Target, a SnoaL-like domain-containing protein from Hyphomicrobiales: MPAQVSEAEKARIERAIQAAVSGSWKEFAELTDEPFPNDASMREQFGDTSSRLQQADGNWEMTSGLGIVPDGSARLITVLIKAPPTVDIVLTLHSTSDRDDSTISIWTFFQQVNWGD

Starting binder, a nanobody (VHH): EVQLVESGGGLVQPGGSLRLSCAASRFTFSYYYMYWVRQAPGKGLEWVSEINQDGSYTKYPDSVKGRFTISRDNAKNTLYLQMNSLRPEDTAVYYCAALALGDYEYYNGEIIVYRGQGTLVTVSS

Folding the sequences together gives this model.
Amino acid sequence: MPAQVSEAEKARIERAIQAAVSGSWKEFAELTDEPFPNDASMREQFGDTSSRLQQADGNWEMTSGLGIVPDGSARLITVLIKAPPTVDIVLTLHSTSDRDDSTISIWTFFQQVNWGD
Amino acid sequence: EVQLVESGGGLVQPGGSLRLSCAASRFTFSYYYMYWVRQAPGKGLEWVSEINQDGSYTKYPDSVKGRFTISRDNAKNTLYLQMNSLRPEDTAVYYCAALALGDYEYYNGEIIVYRGQGTLVTVSS
């Protein structure tokens, strides 16, 4: 059976997106259980993403998927956010388990890259 | 606390060259495909180069093919981009990125899992 995003993981995803919708870096920064991989980069990512989500004025949808980090550690969660008229946004998280006590960390939160060619 | 730190950007004349570096730490660099991506002023994020784990496979979009060369040194945890024959349209912030590959139920393909702050390249007379 394919792995599913847990209830704890879903709740964290929703809170992270809502923090960006409201423009609250403070709330967003409290939602990661481990420090951001690159704090300065995340501040820039959040600022741009929050601005885009606010332009969508609540008109956004998301889908999520689950994979494995290349080094074999824990659960990689990828959330694709469609928020016209802006480009799609990708939120990625790392989660240590499918249980309520998982350590859930925010890794990236920015616009989807144009893979053209 | 993964770190990807780009360097080597600057102001260069058309036709000139630059070499970008990306220092990686706090993750197993050799396990990851690596990308260079860029964002020109007022534009979206654009892919400019890909390299697999051991450097045996590289890929470029037509806009940079033949001018840019990606490479990596896994012993030094460093990714490089050699940029030759630079043009004004290459002006952008260049980011180093690490990817995961996988088959996700709702999202298939290459996913950036780490990205740096970027280094600015300006190509101007």

The site spans target strands bearing Leu76, Thr78, Trp107 and Phe110, a helix bearing Glu44, and loops around Pro37, Pro70 and Trp115. The nanobody's CDR3 lies against the strands, its CDR1 meets target Pro70, and its framework reaches the helix and the tail around target Trp115. Numbering is sequential along each chain and follows no antibody scheme.

All structures and outcomes here are computed rather than measured, so real binding may differ. Each mutant is made from the best design so far, the incumbent, and compared with it. Substitutions are always in the binder.

## Mutant 1: Leu99Trp

Leu99 in CDR3 only grazes target Pro70. What happens when it becomes a larger tryptophan?

Prediction: The modelled interaction gets much weaker, and the starting design remains the incumbent. No reliable pose emerges, so there are no new contacts to interpret. The indole ring may be too bulky for the base of CDR3.

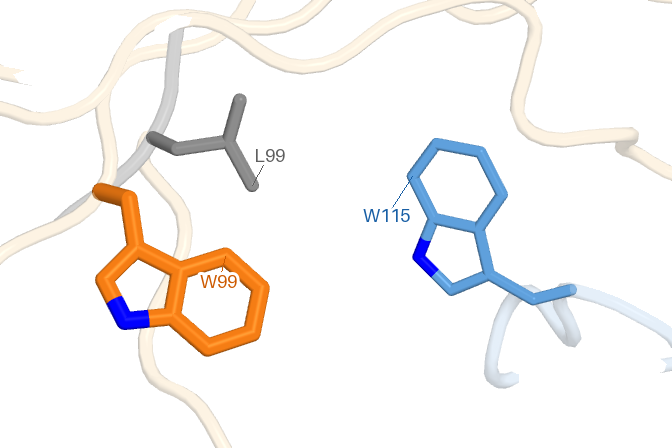
Leu99Trp with target Trp115, showing the old side chain in gray, the new one in orange and the target's residues in blue. The close-ups each come from a single predicted structure, whose polar contacts are dashed; the text counts only contacts that most of the models share.

## Mutant 2: Tyr32Trp

Tyr32 in CDR1 rests against target Pro70. How does a broader aromatic ring fare here?

Prediction: Predicted binding is greatly reduced, and Tyr32 stays. The binder cannot be placed with confidence. Perhaps the fused rings fit poorly between CDR1 and the target, but no contacts are available to support this.

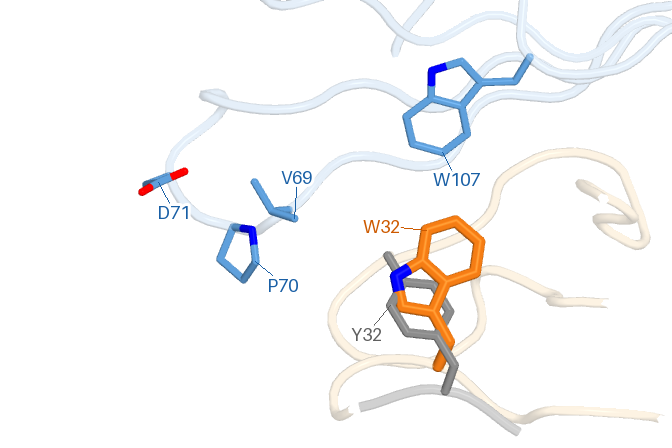
Tyr32Trp with target Val69, Pro70, Asp71 and Trp107.

## Mutant 3: Leu101Gly, Glu110Pro, Tyr114Val

In CDR3, Leu101 has no stable target contact, Glu110 brushes target Trp115, and Tyr114 lies against target Pro37 and Trp107. What comes of replacing all three?

Prediction: Predicted binding is improved, and this mutant becomes the incumbent. Pro110 packs against target Trp115 and hydrogen-bonds to it through the backbone. Val114 keeps target Trp107, which binder Val2 now also reaches, while Gly101 skims target Gly67. Binder Tyr31 gains a hydrogen bond to target Asp71, though Tyr32 and Ala100 leave target Pro70. Proline may hold the loop in a shape that suits the target's tail, but the three effects cannot be separated here.

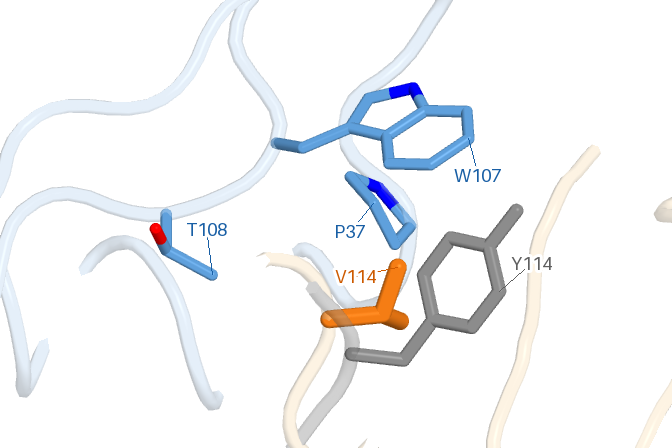
Tyr114Val with target Pro37, Trp107 and Thr108.

## Mutant 4: Tyr32Gln, Tyr107Asp, Ile111Phe

Binder Tyr32 now touches target Leu76. In CDR3, Tyr107 hydrogen-bonds to target Thr78 and rests on Leu80, while Ile111 covers target Thr78 and Val90. What follows when two rings are removed and one is added?

Prediction: The modelled interaction gets weaker, so the incumbent stands. Gln32 and Asp107 make no lasting target contact, and binder Tyr31 loses its packing on target Pro70 and its bond to Asp71. Phe111 keeps the old contacts and adds target Gln112. A loosened CDR1 is one possible cause.

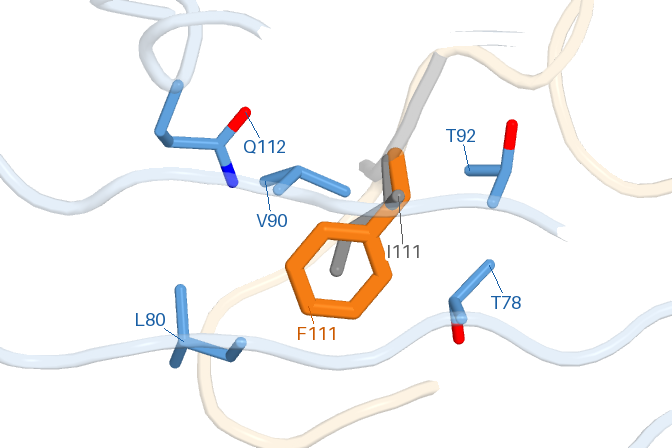
Ile111Phe with target Thr78, Val90 and Gln112.

## Mutant 5: Tyr107His

Binder Tyr107 hydrogen-bonds to target Thr78 and leans on Leu80. Does a smaller, more polar ring make a difference?

Prediction: Predicted binding is essentially unchanged, and the incumbent is kept. His107 has only a glancing contact with target Leu80, which suggests that the tyrosine's hydrogen bond and packing contribute little.

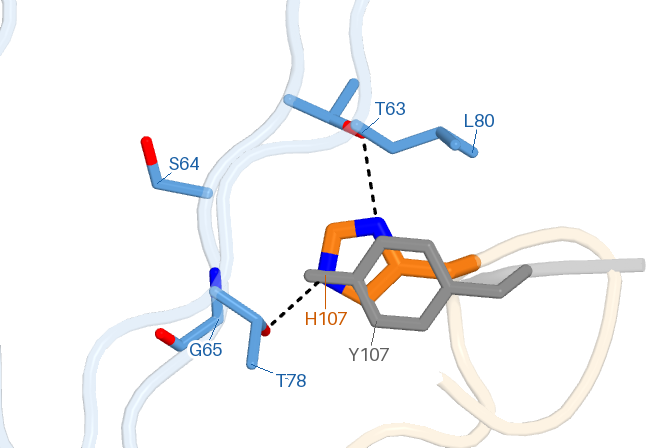
Tyr107His with target Thr63, Thr78 and Leu80.

## Mutant 6: Ile112Phe

Ile112 in CDR3 sits against target Val113 and Trp115. What does exchanging its branched side chain for an aromatic one do?

Prediction: The exchange reduces predicted binding and is not carried forward. Phe112 touches the same two residues and gains a backbone hydrogen bond to target Thr92, while binder Val113 loses its own bond to that threonine. The ring may nudge the neighbouring backbone out of place.

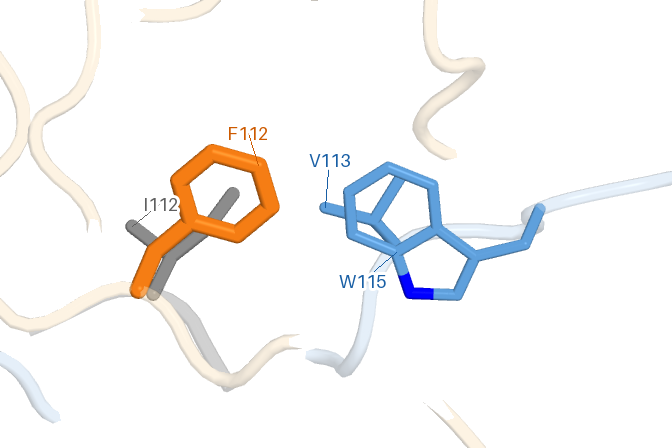
Ile112Phe with target Val113 and Trp115.

## Mutant 7: Leu99Pro, Tyr107Glu, Val114Tyr

Binder Leu99 has no persistent target contact, Tyr107 meets target Thr78 and Leu80, and Val114 meets target Trp107. How does CDR3 respond to a proline, an acid and the return of Tyr114?

Prediction: The incumbent stays, as the modelled interaction gets weaker. Pro99 and Glu107 do not engage the target, and Tyr114 still touches target Trp107. Binder Glu1 and Val2 lose target Pro35 and Pro37 respectively. Proline could distort the loop's base, or tyrosine could displace the binder's N-terminus, but neither is tested alone.

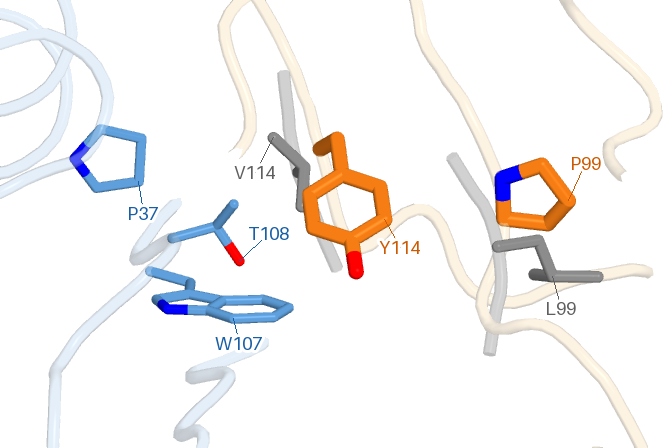
Val114Tyr and Leu99Pro with target Pro37, Trp107 and Thr108.

## Mutant 8: Tyr32His, Ile111Glu, Ile112Val

Binder Tyr32 contacts target Leu76, Ile111 contacts target Thr78 and Val90, and Ile112 contacts target Val113 and Trp115. What is the effect of a smaller ring, a charge and a shorter branch?

Prediction: Predicted binding is sharply reduced, and none of the three is kept. The complex has no dependable pose. Burying a carboxylate against target Val90 would plausibly be costly, although the other substitutions may share the blame.

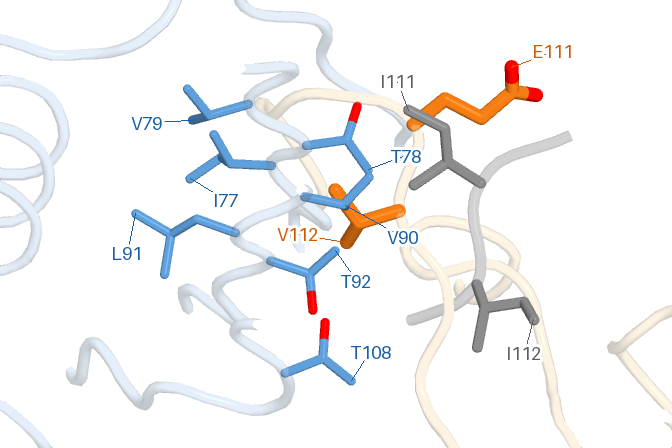
Ile112Val and Ile111Glu, with the mutant laid onto the incumbent's pose, beside target Thr78, Val90, Thr92 and Thr108.

## Mutant 9: Tyr107Phe

Binder Tyr107 lies on target Leu80 and hydrogen-bonds to Thr78. What if it loses just its hydroxyl group?

Prediction: The modelled interaction holds about level, and the incumbent remains. Phe107 packs against target Thr78, Val79 and Leu80 without the hydrogen bond, and binder Tyr32 moves from target Leu76 to Pro70. The hydroxyl appears dispensable.

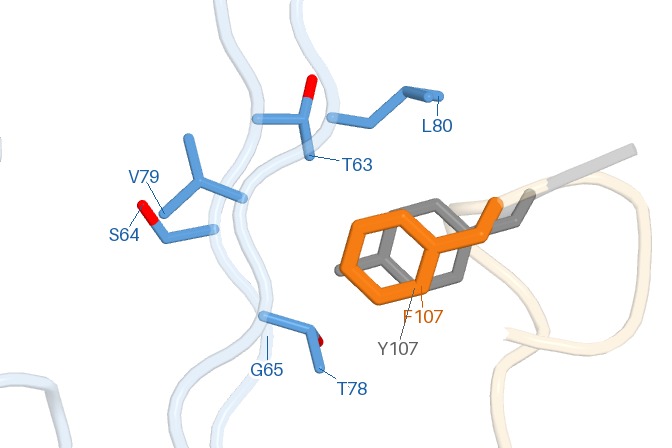
Tyr107Phe with target Thr78, Val79 and Leu80.

## Mutant 10: Leu99Ala

Leu99, at the base of CDR3, makes no consistent contact with the target. Does trimming it to a methyl group matter?

Prediction: Predicted binding is greatly improved, making this the new incumbent. Ala99 does not touch the target either, but contacts appear elsewhere. Framework Leu45 and Trp47 gain backbone hydrogen bonds to target Gln111 and Asn114 respectively, and binder Tyr106 settles on target Thr63. The effect seems indirect: a small side chain may let CDR3 and the framework seat together more easily, which also fits the tryptophan result.

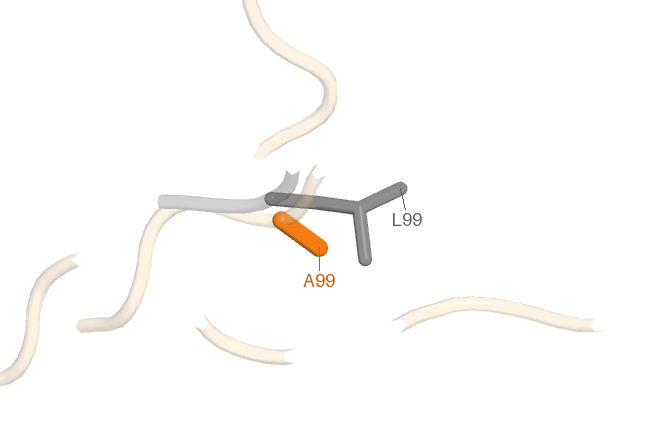
Leu99Ala, with no target residue near enough to be drawn.

## Mutant 11: Tyr31Arg, Tyr106Gln, Pro110Leu

Tyr31 in CDR1 covers target Pro70 and Asp71. In CDR3, Tyr106 touches target Thr63, and Pro110 holds target Trp115 by packing and a backbone hydrogen bond. How do three more flexible side chains compare?

Prediction: The modelled interaction gets far weaker, leaving the incumbent in place. Arg31 touches only target Asp71, without a salt bridge. Gln106 hydrogen-bonds to target Thr63 and reaches Leu80. Leu110 still packs against target Trp115 but lacks the hydrogen bond. Losing that bond and the ring over target Pro70 may both contribute.

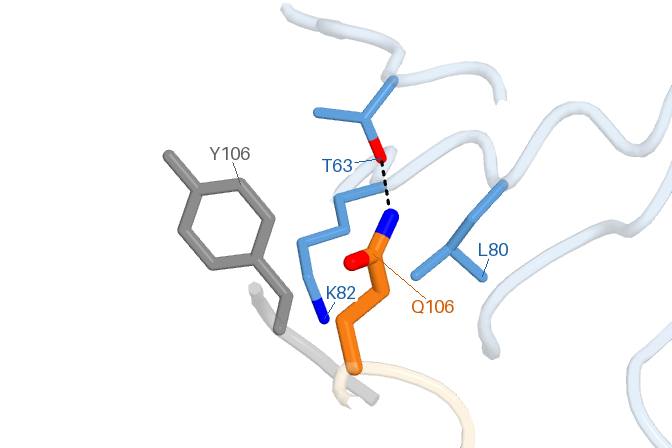
Tyr106Gln with target Thr63, Leu80 and Lys82.

## Mutant 12: Pro110Phe

Binder Pro110 lies against target Trp115 and bonds to it through the backbone. What happens with an aromatic ring as the tryptophan's neighbour?

Prediction: Predicted binding is reduced, so proline stays. Phe110 scarcely reaches target Trp115, and the hydrogen bond is gone. Proline's compact shape and restricted backbone probably count for more here than extra hydrophobic surface.

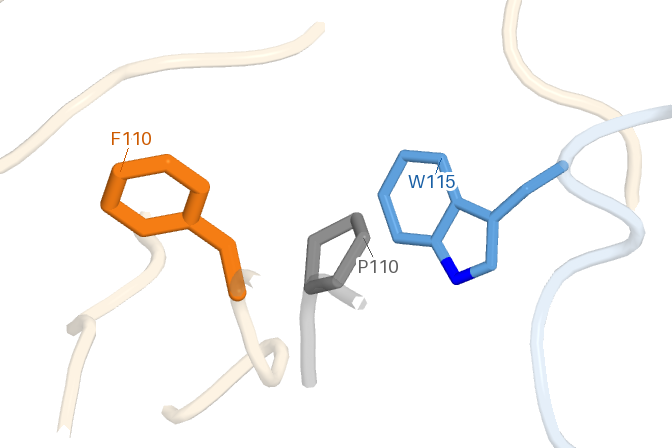
Pro110Phe with target Trp115.

## Mutant 13: Tyr32Phe, Ala100Leu, Val114Tyr

Binder Tyr32 rests on target Leu76, Ala100 in CDR3 has no regular target partner, and Val114 rests on target Trp107. What results from removing one hydroxyl and enlarging two side chains?

Prediction: The result is a weaker modelled interaction, and the incumbent is retained. Leu100 takes over target Leu76 as Phe32 loses contact, and Tyr114 touches target Pro37 and Trp107. Binder Tyr31 comes away from target Pro70 and Asp71, and binder Val2 from target Trp107. Despite new framework hydrogen bonds, the added bulk may displace useful neighbours.

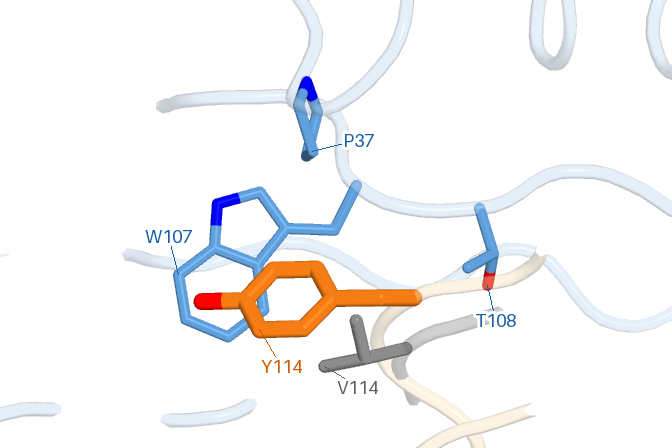
Val114Tyr with target Pro37, Trp107 and Thr108.

## Mutant 14: Ile112Met

Binder Ile112 now packs against target Phe110 and Trp115, with a backbone hydrogen bond to Thr108. How does an unbranched side chain of similar size do?

Prediction: Methionine reduces predicted binding and is dropped. It keeps the same contacts, so these do not explain the result. Nearby, binder Tyr106 loses target Thr63, and Tyr107 loses a hydrogen bond to target Trp115. Isoleucine's branching may help to steady the loop.

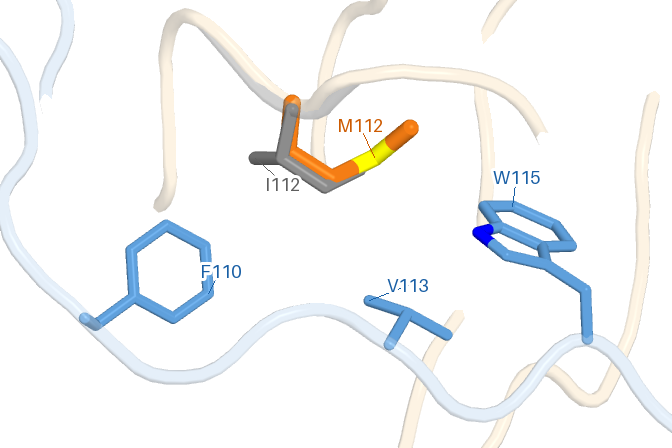
Ile112Met with target Phe110, Val113 and Trp115.

## Mutant 15: Tyr107Asp

In this incumbent, binder Tyr107 hydrogen-bonds to target Trp115. What does a short, charged aspartate do as the only substitution?

Prediction: Predicted binding stays about the same, and the incumbent carries on. Asp107 has no stable target contact, while binder Tyr104 shifts from target Gly65 to Gly67 and Leu76, and binder Tyr106 from target Thr63 to Thr78. These neighbours may compensate. The result hints that the loss in mutant 4 came from its other substitutions, though the background differed.

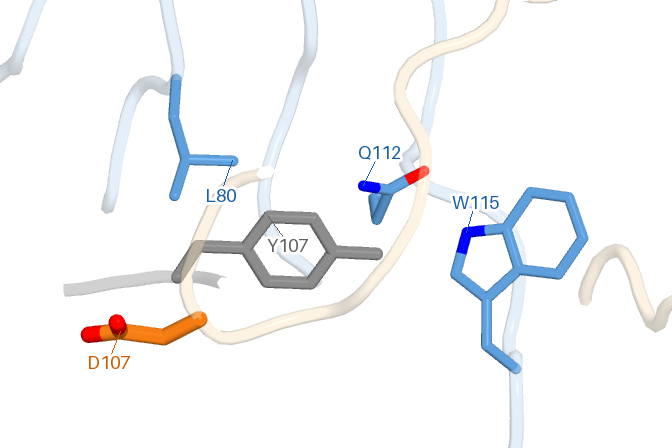
Tyr107Asp with target Leu80, Gln112 and Trp115.

## Mutant 16: Pro110Ile

Binder Pro110 offers target Trp115 both its ring and a backbone hydrogen bond. What changes with a branched aliphatic residue?

Prediction: The modelled interaction weakens, and Pro110 is kept. Ile110 packs against target Val113 and Trp115 and forms a backbone-to-backbone hydrogen bond with that valine. However, framework Leu45 loses its bonds to target Gln111 and Asn114, and binder Val37 loses target Val113. The local gain seems to cost the framework part of its hold on the tail.

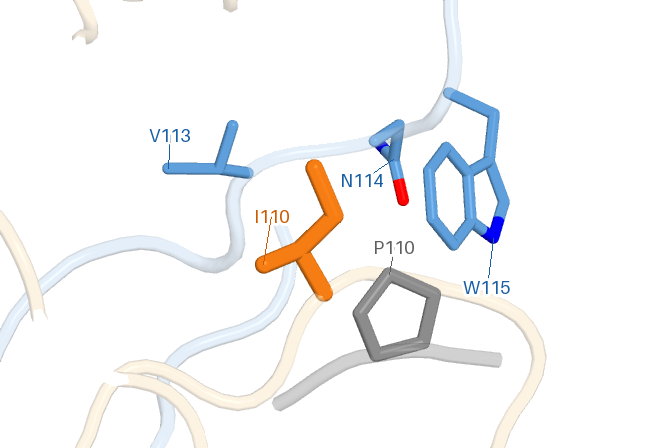
Pro110Ile with target Val113, Asn114 and Trp115.

## Mutant 17: Tyr32Trp, Ile111Trp, Ile112Thr

Binder Tyr32 meets target Leu76, Ile111 meets target Thr78 and Val90, and Ile112 meets target Thr108, Phe110 and Trp115. How do two tryptophans and a small polar residue fare?

Prediction: Predicted binding is much reduced, and the incumbent holds. Trp32 touches target Val69, Pro70 and Trp107, and Trp111 adds target Leu80 to the old contacts. Thr112 only brushes its surroundings and no longer reaches target Phe110. Binder Asp62 also comes close to the like-charged target Asp117. Lost packing at 112 is a plausible cause, but Tyr32Trp alone was already very damaging in the starting design.

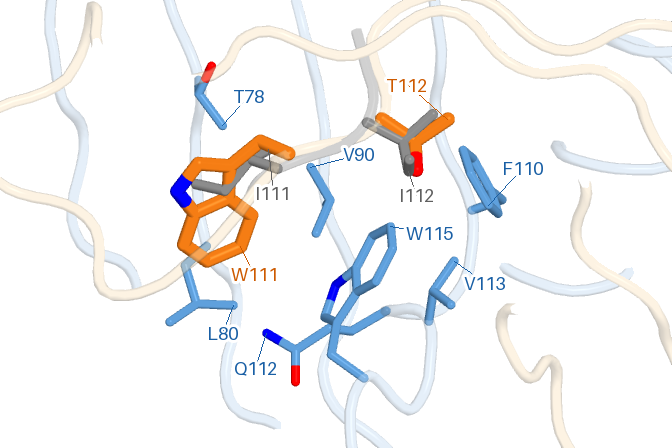
Ile112Thr and Ile111Trp with target Thr78, Leu80, Val90, Phe110 and Trp115.

## Mutant 18: Tyr31Ile, Tyr107Asn, Ile112Ser

Binder Tyr31 lies over target Pro70 and Asp71, and Tyr107 bonds to target Trp115. Binder Ile112 packs against target Phe110 and Trp115 and bonds to Thr108. What follows when all three shrink?

Prediction: The modelled interaction gets much weaker, and the mutant is set aside. The binder shifts to a different pose, with Ile31 on target Val69 and Asn107 out of contact. Ser112 hydrogen-bonds to target Thr78 and the backbone of Leu76 and Ile77. These polar contacts probably cannot replace packing against aromatic rings, although the change at 31 may also matter.

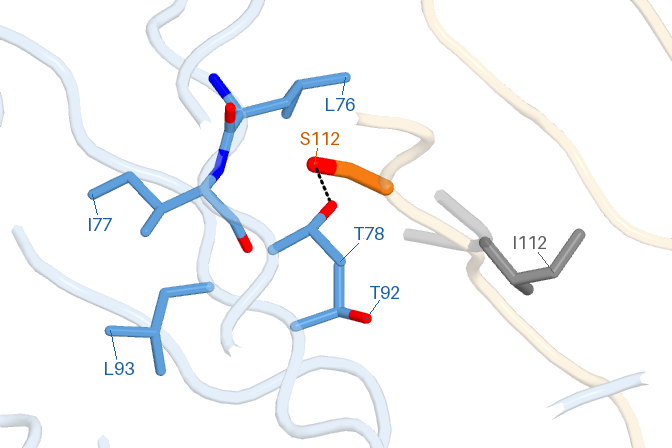
Ile112Ser, with the old binder laid onto the new pose, beside target Leu76, Ile77, Thr78 and Thr92.

## What this target wants

The best design overall is mutant 10, which carries Leu99Ala, Leu101Gly, Glu110Pro and Tyr114Val. Its predicted binding is greatly improved over the start, and its interface is modelled with confidence.

Final binder: EVQLVESGGGLVQPGGSLRLSCAASRFTFSYYYMYWVRQAPGKGLEWVSEINQDGSYTKYPDSVKGRFTISRDNAKNTLYLQMNSLRPEDTAVYYCAAAAGGDYEYYNGPIIVVRGQGTLVTVSS

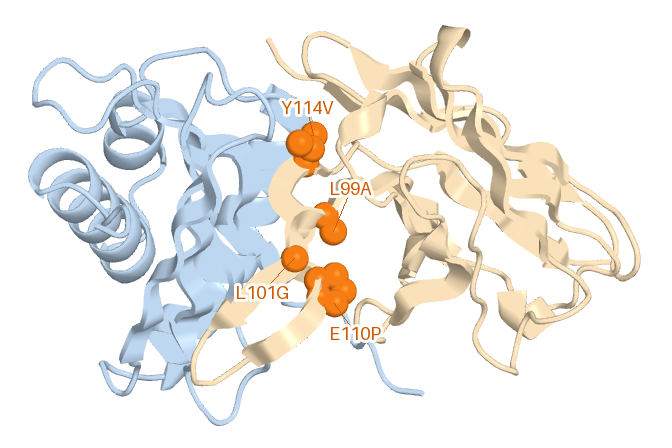
The final complex, with the target in pale blue, the binder in pale orange and the side chains that differ from the start as orange spheres.

The predictions favor a binder that holds the target's tail with both CDR3 and framework. Proline at binder position 110, against target Trp115, does better than phenylalanine or isoleucine. Isoleucine at 112, against target Phe110 and Trp115, does better than methionine or phenylalanine. Framework Leu45 and Trp47 bond to the backbone of target Asn114, and binder Arg115 forms a salt bridge with target Glu44, though these framework positions are never varied.

They also favor a small alanine at binder position 99, the only single substitution that improves predicted binding, even though it has no steady target contact. Evidence is less direct for keeping Tyr31 on target Pro70, Tyr32 on target Leu76, Ile111 on target Thr78 and Val90, and Val114 on target Trp107, since it comes mostly from combined substitutions. Binder position 107 is tolerant, accepting histidine, phenylalanine or aspartate with little change.

The predictions argue against tryptophan at binder positions 32 and 99 and against replacing Pro110. More tentatively, they disfavor charge or extra bulk at 111 and small or polar side chains at 112. Added local contacts are a poor guide on this target when they come at the expense of the framework's hold on the tail or CDR1's place on target Pro70.